Antibody variants against an IraD/Gp25-like domain-containing protein

Target, from the Terrabacteria group: MTVVARLSAPAAEADRVREAALAALFRHLDPLRGGPDGTGWPFGRPVQYGEVFGVLQRAVGDVLVEEIRMFAADPVTGRRGAPVDRIEVAAGALVFSYQHQVVVAARAEEERG

Starting antibody Fv, the first template, numbered sequentially along each chain: VH: QVQLQESGPGLVAPSQSLSITCTVSGFSFTGLGVNWVRQPPGKGLEWLGMITYDGKTAYNSALKSRLSISKDNSKSQVFLKMNSLHTDDTARYYCARGLFFLLLYWGQGTTLTVSS VL: DIVLTQSPASLSASVGETVTITCRASGNLNGNVAWYQQKQGKSPQLLVYYAYLLFDGVPSRFSGSGSGTQYSLKINSLQPEDFGSYYCQHFNLGLVTFGGGTKLEIK

This is the structural model for those sequences.
Amino acid sequence: MTVVARLSAPAAEADRVREAALAALFRHLDPLRGGPDGTGWPFGRPVQYGEVFGVLQRAVGDVLVEEIRMFAADPVTGRRGAPVDRIEVAAGALVFSYQHQVVVAARAEEERG
Amino acid sequence: QVQLQESGPGLVAPSQSLSITCTVSGFSFTGLGVNWVRQPPGKGLEWLGMITYDGKTAYNSALKSRLSISKDNSKSQVFLKMNSLHTDDTARYYCARGLFFLLLYWGQGTTLTVSS
Amino acid sequence: DIVLTQSPASLSASVGETVTITCRASGNLNGNVAWYQQKQGKSPQLLVYYAYLLFDGVPSRFSGSGSGTQYSLKINSLQPEDFGSYYCQHFNLGLVTFGGGTKLEIK
């Protein structure tokens, strides 16, 4: 699967926020040690939009998460379909992360405090 | 536990064909597959290709015309075939058990020398 | 096609030092980065996957970082058993690329 996220943060924080977001996505969606309990992604458990949003928001703190799109992706070719709110995972299968993308846009208000 | 062992001819003449067998122990499920990687003497790693448990393949584009990866699930074996060998194909050949392209466990490798 | 350039090509350091190995790319890697260690005469072994995650059994002195076109492997408090070669890996659209490697020698 692929997550594409757009965040809004101060320009000075952009690299830190992008890395934190990527790390949180890969950590949660890790078939070996991810999932809700950090013990590995349960076989056949779907991935829900709300849980991905929550993972990102907790990882970046007060940064605005503007948009998230989730895609099923072919684990061999990386080809992705249309955006979905739920990634289905076949019985006996695991989630596999492929090429998460995080874009950080500078906030106009970053220097006002 | 996952174990991999490569076996091959060791020495082959130029222009001939190569077949290397990877014997994999342990159970497989969808998403676990075998990748092939080679390393010329004193040089770095070069990915050759992969095959999944359900038979999907991907190949290094520079070598694709000479490579074929196949498997026999009943024998837990994966085969690498390479045609039209050159002396530049001299290398240590590894098979690796992967979560697709993440190479979790590697065999010891087998050396191929291409020489007349 | 993504080209991976590792730097430095070789590195000497003393036990207890902290070292950093860098993998630079011709395009965005999107976190699809792994790091492998190969000791002399041995097969490579996975250290870090998805740029940031330690594989089972890898000591916590290893860590991965980066985003975009630049990723790094850091080894804190270098130990004698850490010498060898290190390779970064990227995969995209069914293609796998390895970096050229970094040879780490202990002084």

Each effect described here comes from a computer's assessment of a modelled interface, so neither structures nor outcomes are measured.

1. What happens with light N32→Q in CDR-L1 and light Y49→F in the framework? Prediction: The variant binds far worse, and no reliable pose emerges. In the template, light N32 hydrogen-bonds to the backbone of target Q99, while light Y49 hydrogen-bonds to target D30 and rests against target L32. Glutamine moves the amide farther out, and phenylalanine lacks the hydroxyl. Either could break a well-placed bond, but their effects cannot be separated. The template stays.

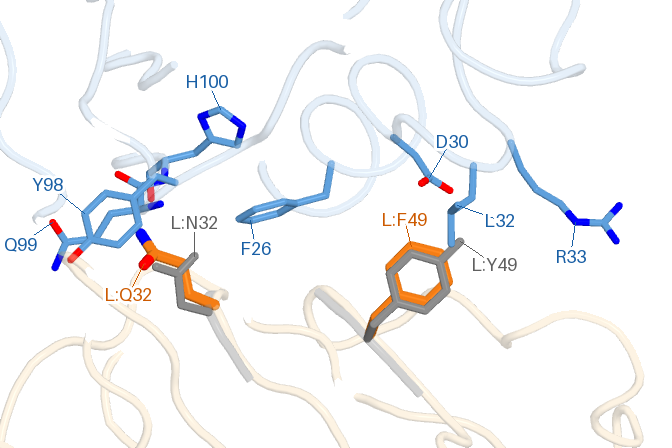
Light N32→Q and Y49→F laid onto the template's pose near target D30, L32 and Q99, with old side chains gray, new ones orange and target residues blue. In every panel, a dashed line is a polar contact in that particular model; the discussion ignores those that don't recur across predictions.

2. How does the template respond to heavy L99→K in CDR-H3 with light N92→G in CDR-L3? Prediction: Binding is far worse, with no dependable pose, and both swaps are dropped. Heavy L99 lies against target P31 and F96, a nonpolar patch that probably suits a charged lysine poorly. Light N92 hydrogen-bonds to target Y98 and Q99, using a side chain that glycine lacks. This variant alone cannot say which change matters more.

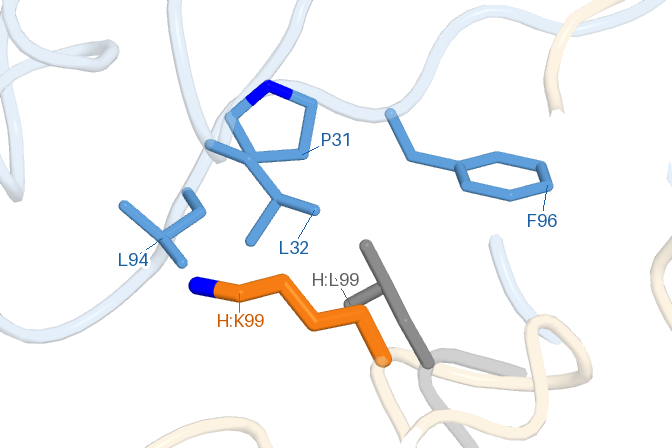
Heavy L99→K beside target P31, L32, L94 and F96.

3. What follows from light N32→Q paired with light F91→Y in CDR-L3? Prediction: This variant also binds far worse and finds no convincing pose. Light F91 packs against target F96 and Y98, where tyrosine would bring a polar hydroxyl among aromatic rings. Sharing light N32→Q with variant 1 casts suspicion on the longer amide, although that swap is never tested alone. The template is unchanged.

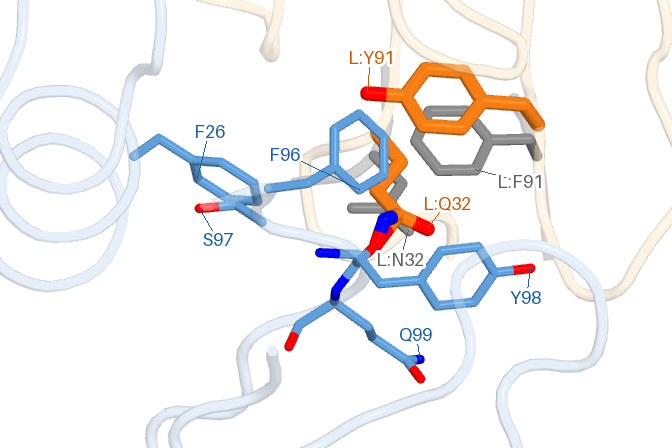
Light N32→Q and F91→Y near target F96, S97, Y98 and Q99.

4. What does light N92→G do by itself? Prediction: The variant binds about as well as the template, which stays. The hydrogen bonds to target Y98 and Q99 disappear, leaving glycine just grazing Y98, and light F91 also loses touch with that ring. Those bonds appear dispensable, perhaps because water can replace them. This points to heavy L99→K as the likely cause of the loss in variant 2.

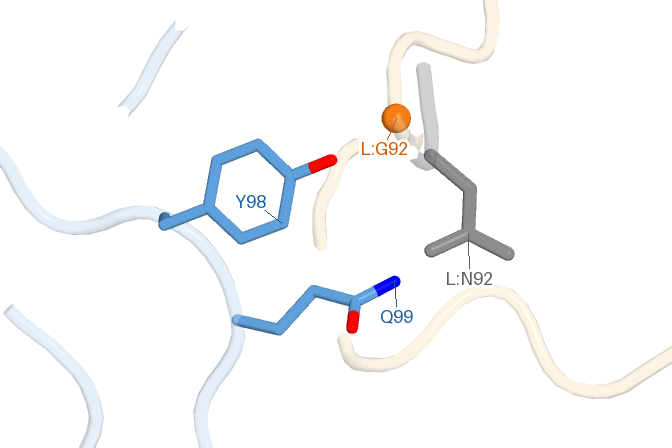
Light N92→G next to target Y98 and Q99.

5. What is the effect of heavy A58→P in CDR-H2 with heavy L102→E in CDR-H3? Prediction: The pair binds far worse, yields no trustworthy pose and is discarded. The template's contacts do not explain this, since heavy A58 only brushes target V76 and heavy L102 has no consistent contact with the target. Proline might distort the backbone, or glutamate might unsettle the folding of CDR-H3.

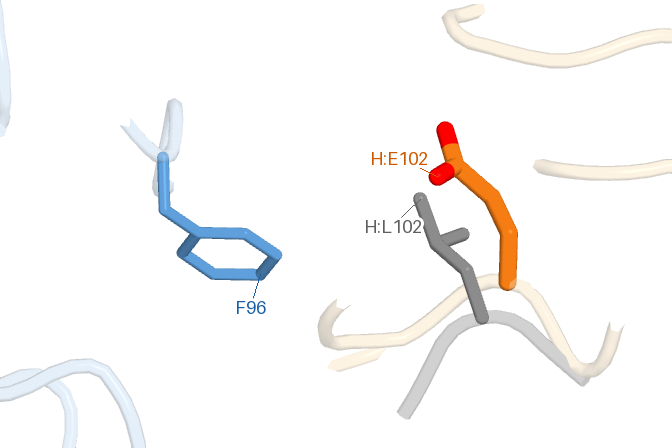
Heavy L102→E laid onto the template's pose, with target F96.

6. How does light D56→A in CDR-L2 fare? Prediction: Far worse binding results, and the antibody can no longer be placed with confidence. Light D56 forms a salt bridge with target R33, which the small, uncharged alanine cannot make. Because this is the only swap, the aspartate is clearly implicated, most likely through that charge pair. The template keeps it.

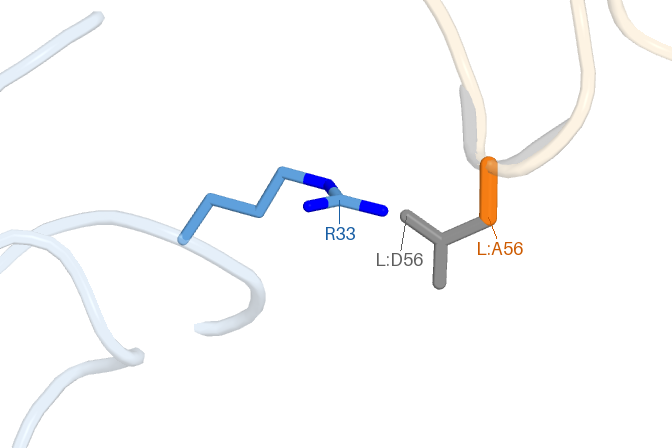
Light D56→A opposite target R33.

7. What comes of light N30→F in CDR-L1 together with light L93→P in CDR-L3? Prediction: The variant binds better and becomes the template. Light N30 touches only target Q99, whereas the larger phenylalanine reaches Q101 as well. At light position 93, a backbone hydrogen bond to target Y98 gives way to proline packing against target V76, T77, G78 and Y98. Light Y52 and L53 also gain contact with target F26, while light N92 loses its bond to target Q99. Broader packing plausibly outweighs the lost bonds, but neither swap can be credited alone.

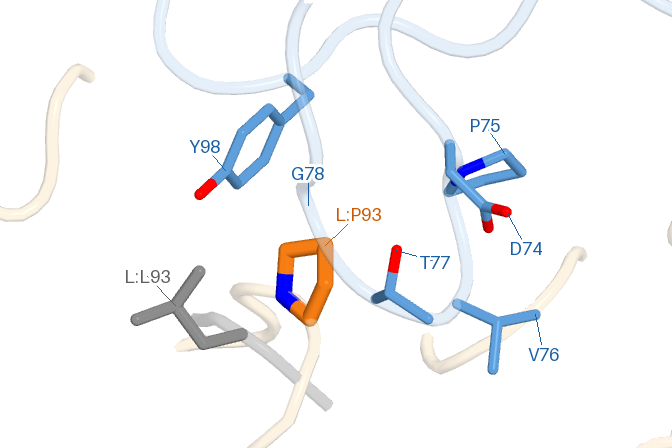
Light L93→P near target V76, T77, G78 and Y98, with the earlier binder laid onto the new pose.

8. On this template, what do heavy F100→H in CDR-H3 and light N92→G do? Prediction: Binding is essentially unchanged, and neither swap is adopted. Heavy F100 packs against target P75, V76 and F96; histidine keeps P75 and F96 but gives up V76. Light position 92 loses its contacts with target Y98 and Q99. A smaller, more polar ring seems able to do most of the phenylalanine's work here.

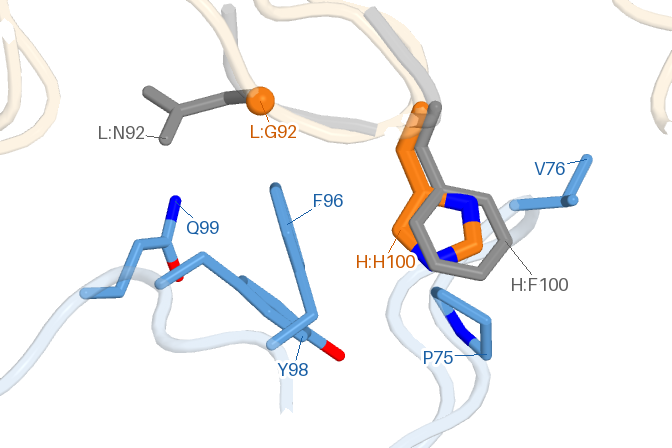
Heavy F100→H and light N92→G with target P75, V76, F96, Y98 and Q99.

9. What does light G94→F in CDR-L3 bring? Prediction: The variant binds worse, so glycine remains. That glycine only skims target V76, while phenylalanine packs against target T77 and G78. However, light P93 loses target G78, light N92 loses target Q99, and the hydrogen bond from light N32 shifts from the backbone of target Q99 to that of Y98. The bulky ring may gain its contacts by displacing its neighbours, or the loop may need glycine's flexibility.

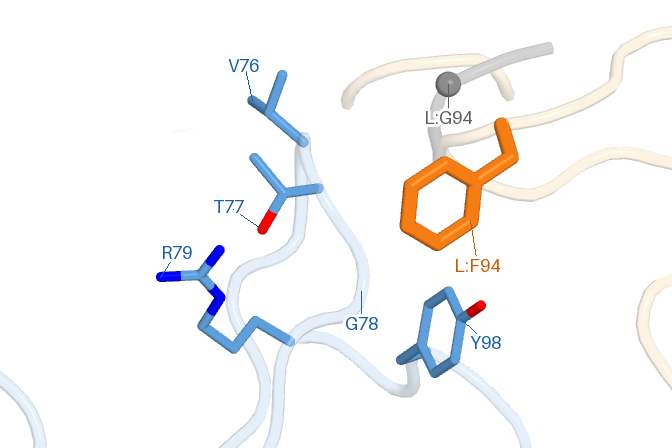
Light G94→F beside target V76, T77 and G78.

10. What happens when heavy K56→N in CDR-H2 accompanies light L53→V in CDR-L2? Prediction: It binds worse than the template and is set aside. Heavy K56 has only a glancing contact with target D74, and asparagine makes no lasting one. Light L53 packs against target F26, R27 and D30, whereas valine merely grazes R27, D30 and R33. Light F55 also loses target L32, though light S67 gains a hydrogen bond to target R18. Valine may be too short for this surface, but the heavy swap could contribute.

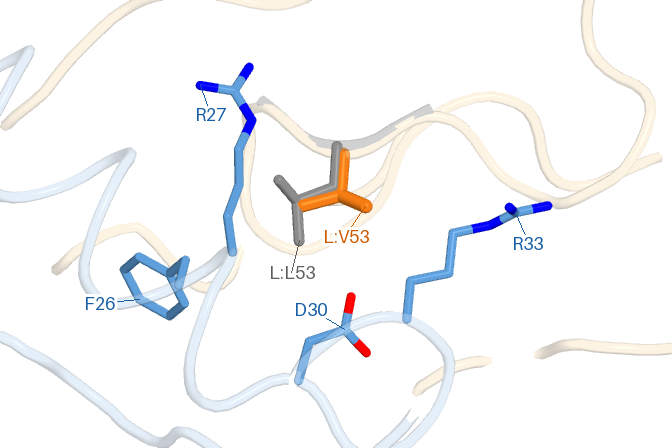
Light L53→V facing target F26, R27, D30 and R33.

11. How does light G31→K in CDR-L1 perform alongside light N92→G? Prediction: Binding is better, and both swaps enter the template. Light G31 scarcely reaches target F26. Lysine forms a salt bridge with target E19 and lays its hydrocarbon stem along L22 and F26 of the same helix. Light Y52 leaves target E19 and L22 and bonds to the backbone of target A23, while light G92 only brushes target Y98. Since light N92→G makes little difference in variant 4, on an earlier template, the lysine is the likelier source of the gain.

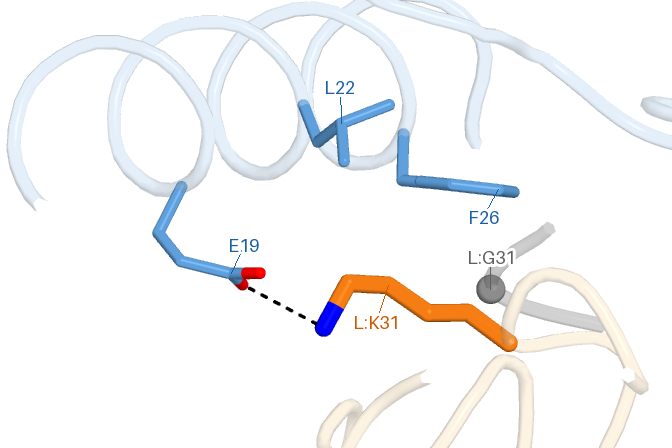
Light G31→K with target E19, L22 and F26.

12. What is the result of light Y52→F in CDR-L2? Prediction: This variant binds better and takes over as the template. Tyrosine touches target A23 and hydrogen-bonds to its backbone. Phenylalanine gives up that bond but packs against target A23, F26 and R27. Heavy T30 also loses a hydrogen bond to the backbone of target G92. Without its hydroxyl, the ring apparently settles more fully against the helix, and that packing seems worth more than the bonds.

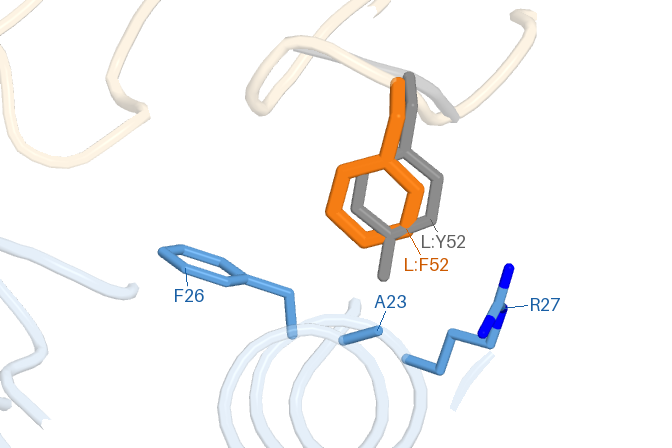
Light Y52→F against target A23, F26 and R27.

13. What if light F30→N and light F52→Y restore the starting residues at both positions? Prediction: The variant binds far worse, so both phenylalanines stay. Light N30 keeps target Q99 but misses Q101. Light Y52 regains its backbone bond to target A23 while losing F26 and R27, and light P93 slips off target P75 and V76. Variant 12 already favors phenylalanine at light position 52; the size of this drop suggests that the ring at light position 30 helps too.

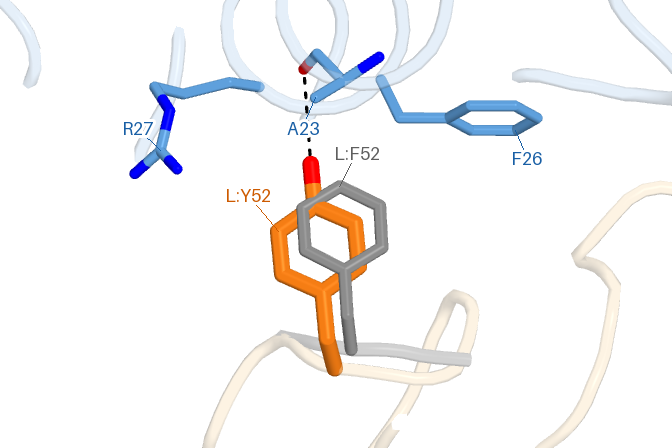
Light F52→Y near target A23, F26 and R27.

14. How do light F30→L and light Y50→L, the latter in CDR-L2, affect binding? Prediction: It becomes far worse, and the template stands. Light L30 retains target Q99 but not Q101. Light Y50 packs against target F26 and S97 and hydrogen-bonds to the S97 backbone, whereas leucine keeps only F26. Light N32 also loses its bonds to the backbone of target S97 and Q99. Leucine is nonpolar but has neither a ring's reach nor a hydroxyl, which may loosen the hold on this strand. Each swap's share is unknown.

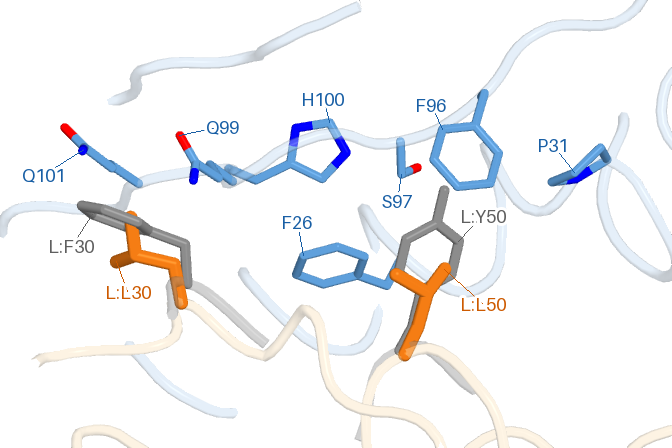
Light F30→L and Y50→L with target F26, S97, Q99 and Q101.

15. What do light F91→M and light G92→R do in CDR-L3? Prediction: The variant binds much like the template and does not replace it. Methionine packs against target F96 just as phenylalanine does, and arginine leans on target Y98, which glycine hardly touches. Heavy L104 gains contact with target L32 while heavy F101 loses target V76. Unless the swaps offset each other, light position 91 accepts another large nonpolar residue and light position 92 is permissive.

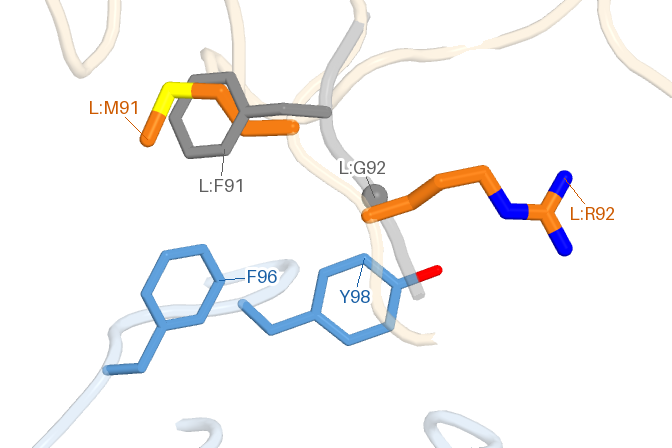
Light F91→M and G92→R beside target F96 and Y98.

16. What does heavy T30→S in CDR-H1 change? Prediction: Binding stays about the same, and threonine is retained. Heavy T30 rests against target G92, while serine, one methyl group smaller, makes only faint contact. This small contact appears to contribute little.

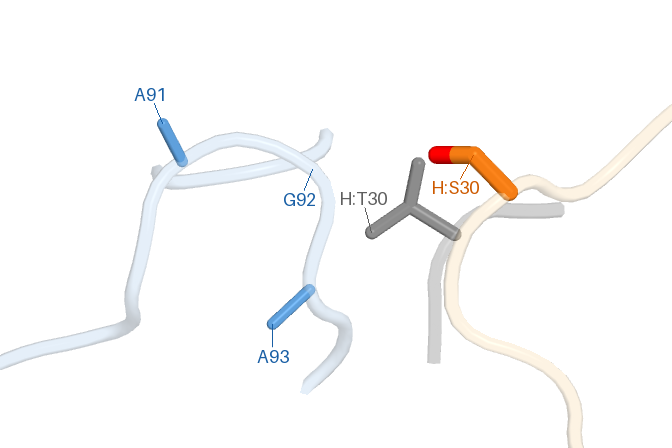
Heavy T30→S next to target A91, G92 and A93.

17. What follows from heavy T57→K in CDR-H2 with light Y49→D? Prediction: The variant binds far worse, lacks a credible pose and is not kept. Heavy T57 only grazes target V76, but light Y49 hydrogen-bonds to target D30 and packs against D30 and L32. Aspartate removes the ring and puts a negative charge near target D30, so repulsion is plausible. As in variant 1, a second swap prevents firm attribution.

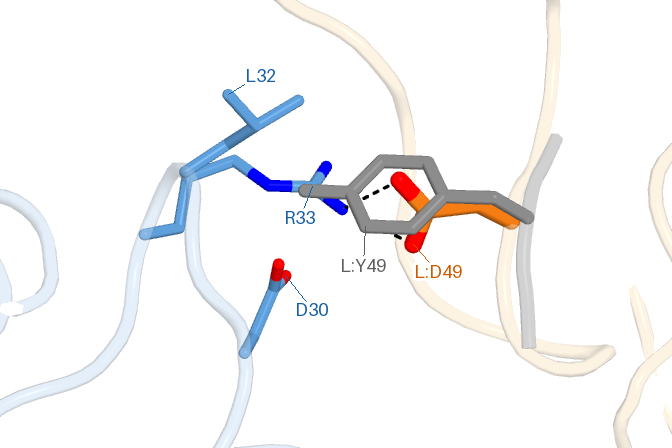
Light Y49→D with target D30, L32 and R33.

The best design is variant 12, which carries light N30→F, G31→K, Y52→F, N92→G and L93→P and is predicted to bind far better than the start.

Its sequence: VH: QVQLQESGPGLVAPSQSLSITCTVSGFSFTGLGVNWVRQPPGKGLEWLGMITYDGKTAYNSALKSRLSISKDNSKSQVFLKMNSLHTDDTARYYCARGLFFLLLYWGQGTTLTVSS VL: DIVLTQSPASLSASVGETVTITCRASGNLFKNVAWYQQKQGKSPQLLVYYAFLLFDGVPSRFSGSGSGTQYSLKINSLQPEDFGSYYCQHFGPGLVTFGGGTKLEIK

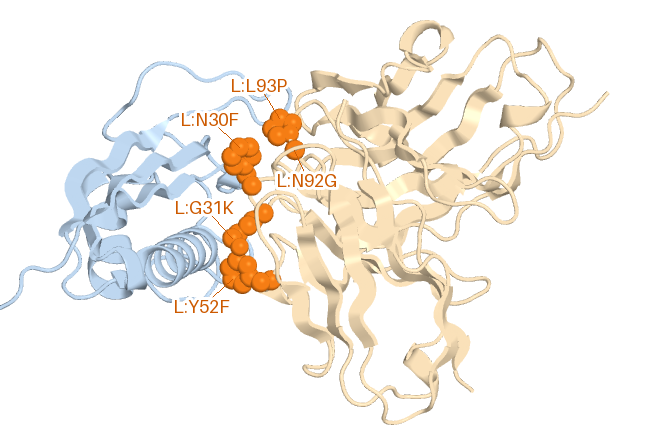
The final complex, with the target pale blue, the binder pale orange and side chains that differ from the start as orange spheres.

Along the target's helix, the predictions favor lysine at light 31 to pair with target E19 and cover L22 and F26, and phenylalanine over tyrosine at light 52. At the following loop, they favor aspartate at light 56 for target R33 and, less certainly, tyrosine at light 49 and leucine at light 53 for target D30.

Around target F96 to Q101, they favor nonpolar side chains at heavy 99 and light 91, backbone hydrogen bonds from light N32 and Y50, and an aromatic ring at light 30. Proline at light 93 appears to suit target P75 to G78. Much of this evidence comes from paired swaps. Light 92 and heavy 30 tolerate the changes tried, and heavy 100 accepts histidine.

The predictions argue against removing the charge at light 56, adding bulk at light 94 and, more tentatively, lengthening light N32 or placing charges at heavy 99, heavy 102 or light 49. Overall, they favor close packing anchored by salt bridges over simply adding hydrogen bonds.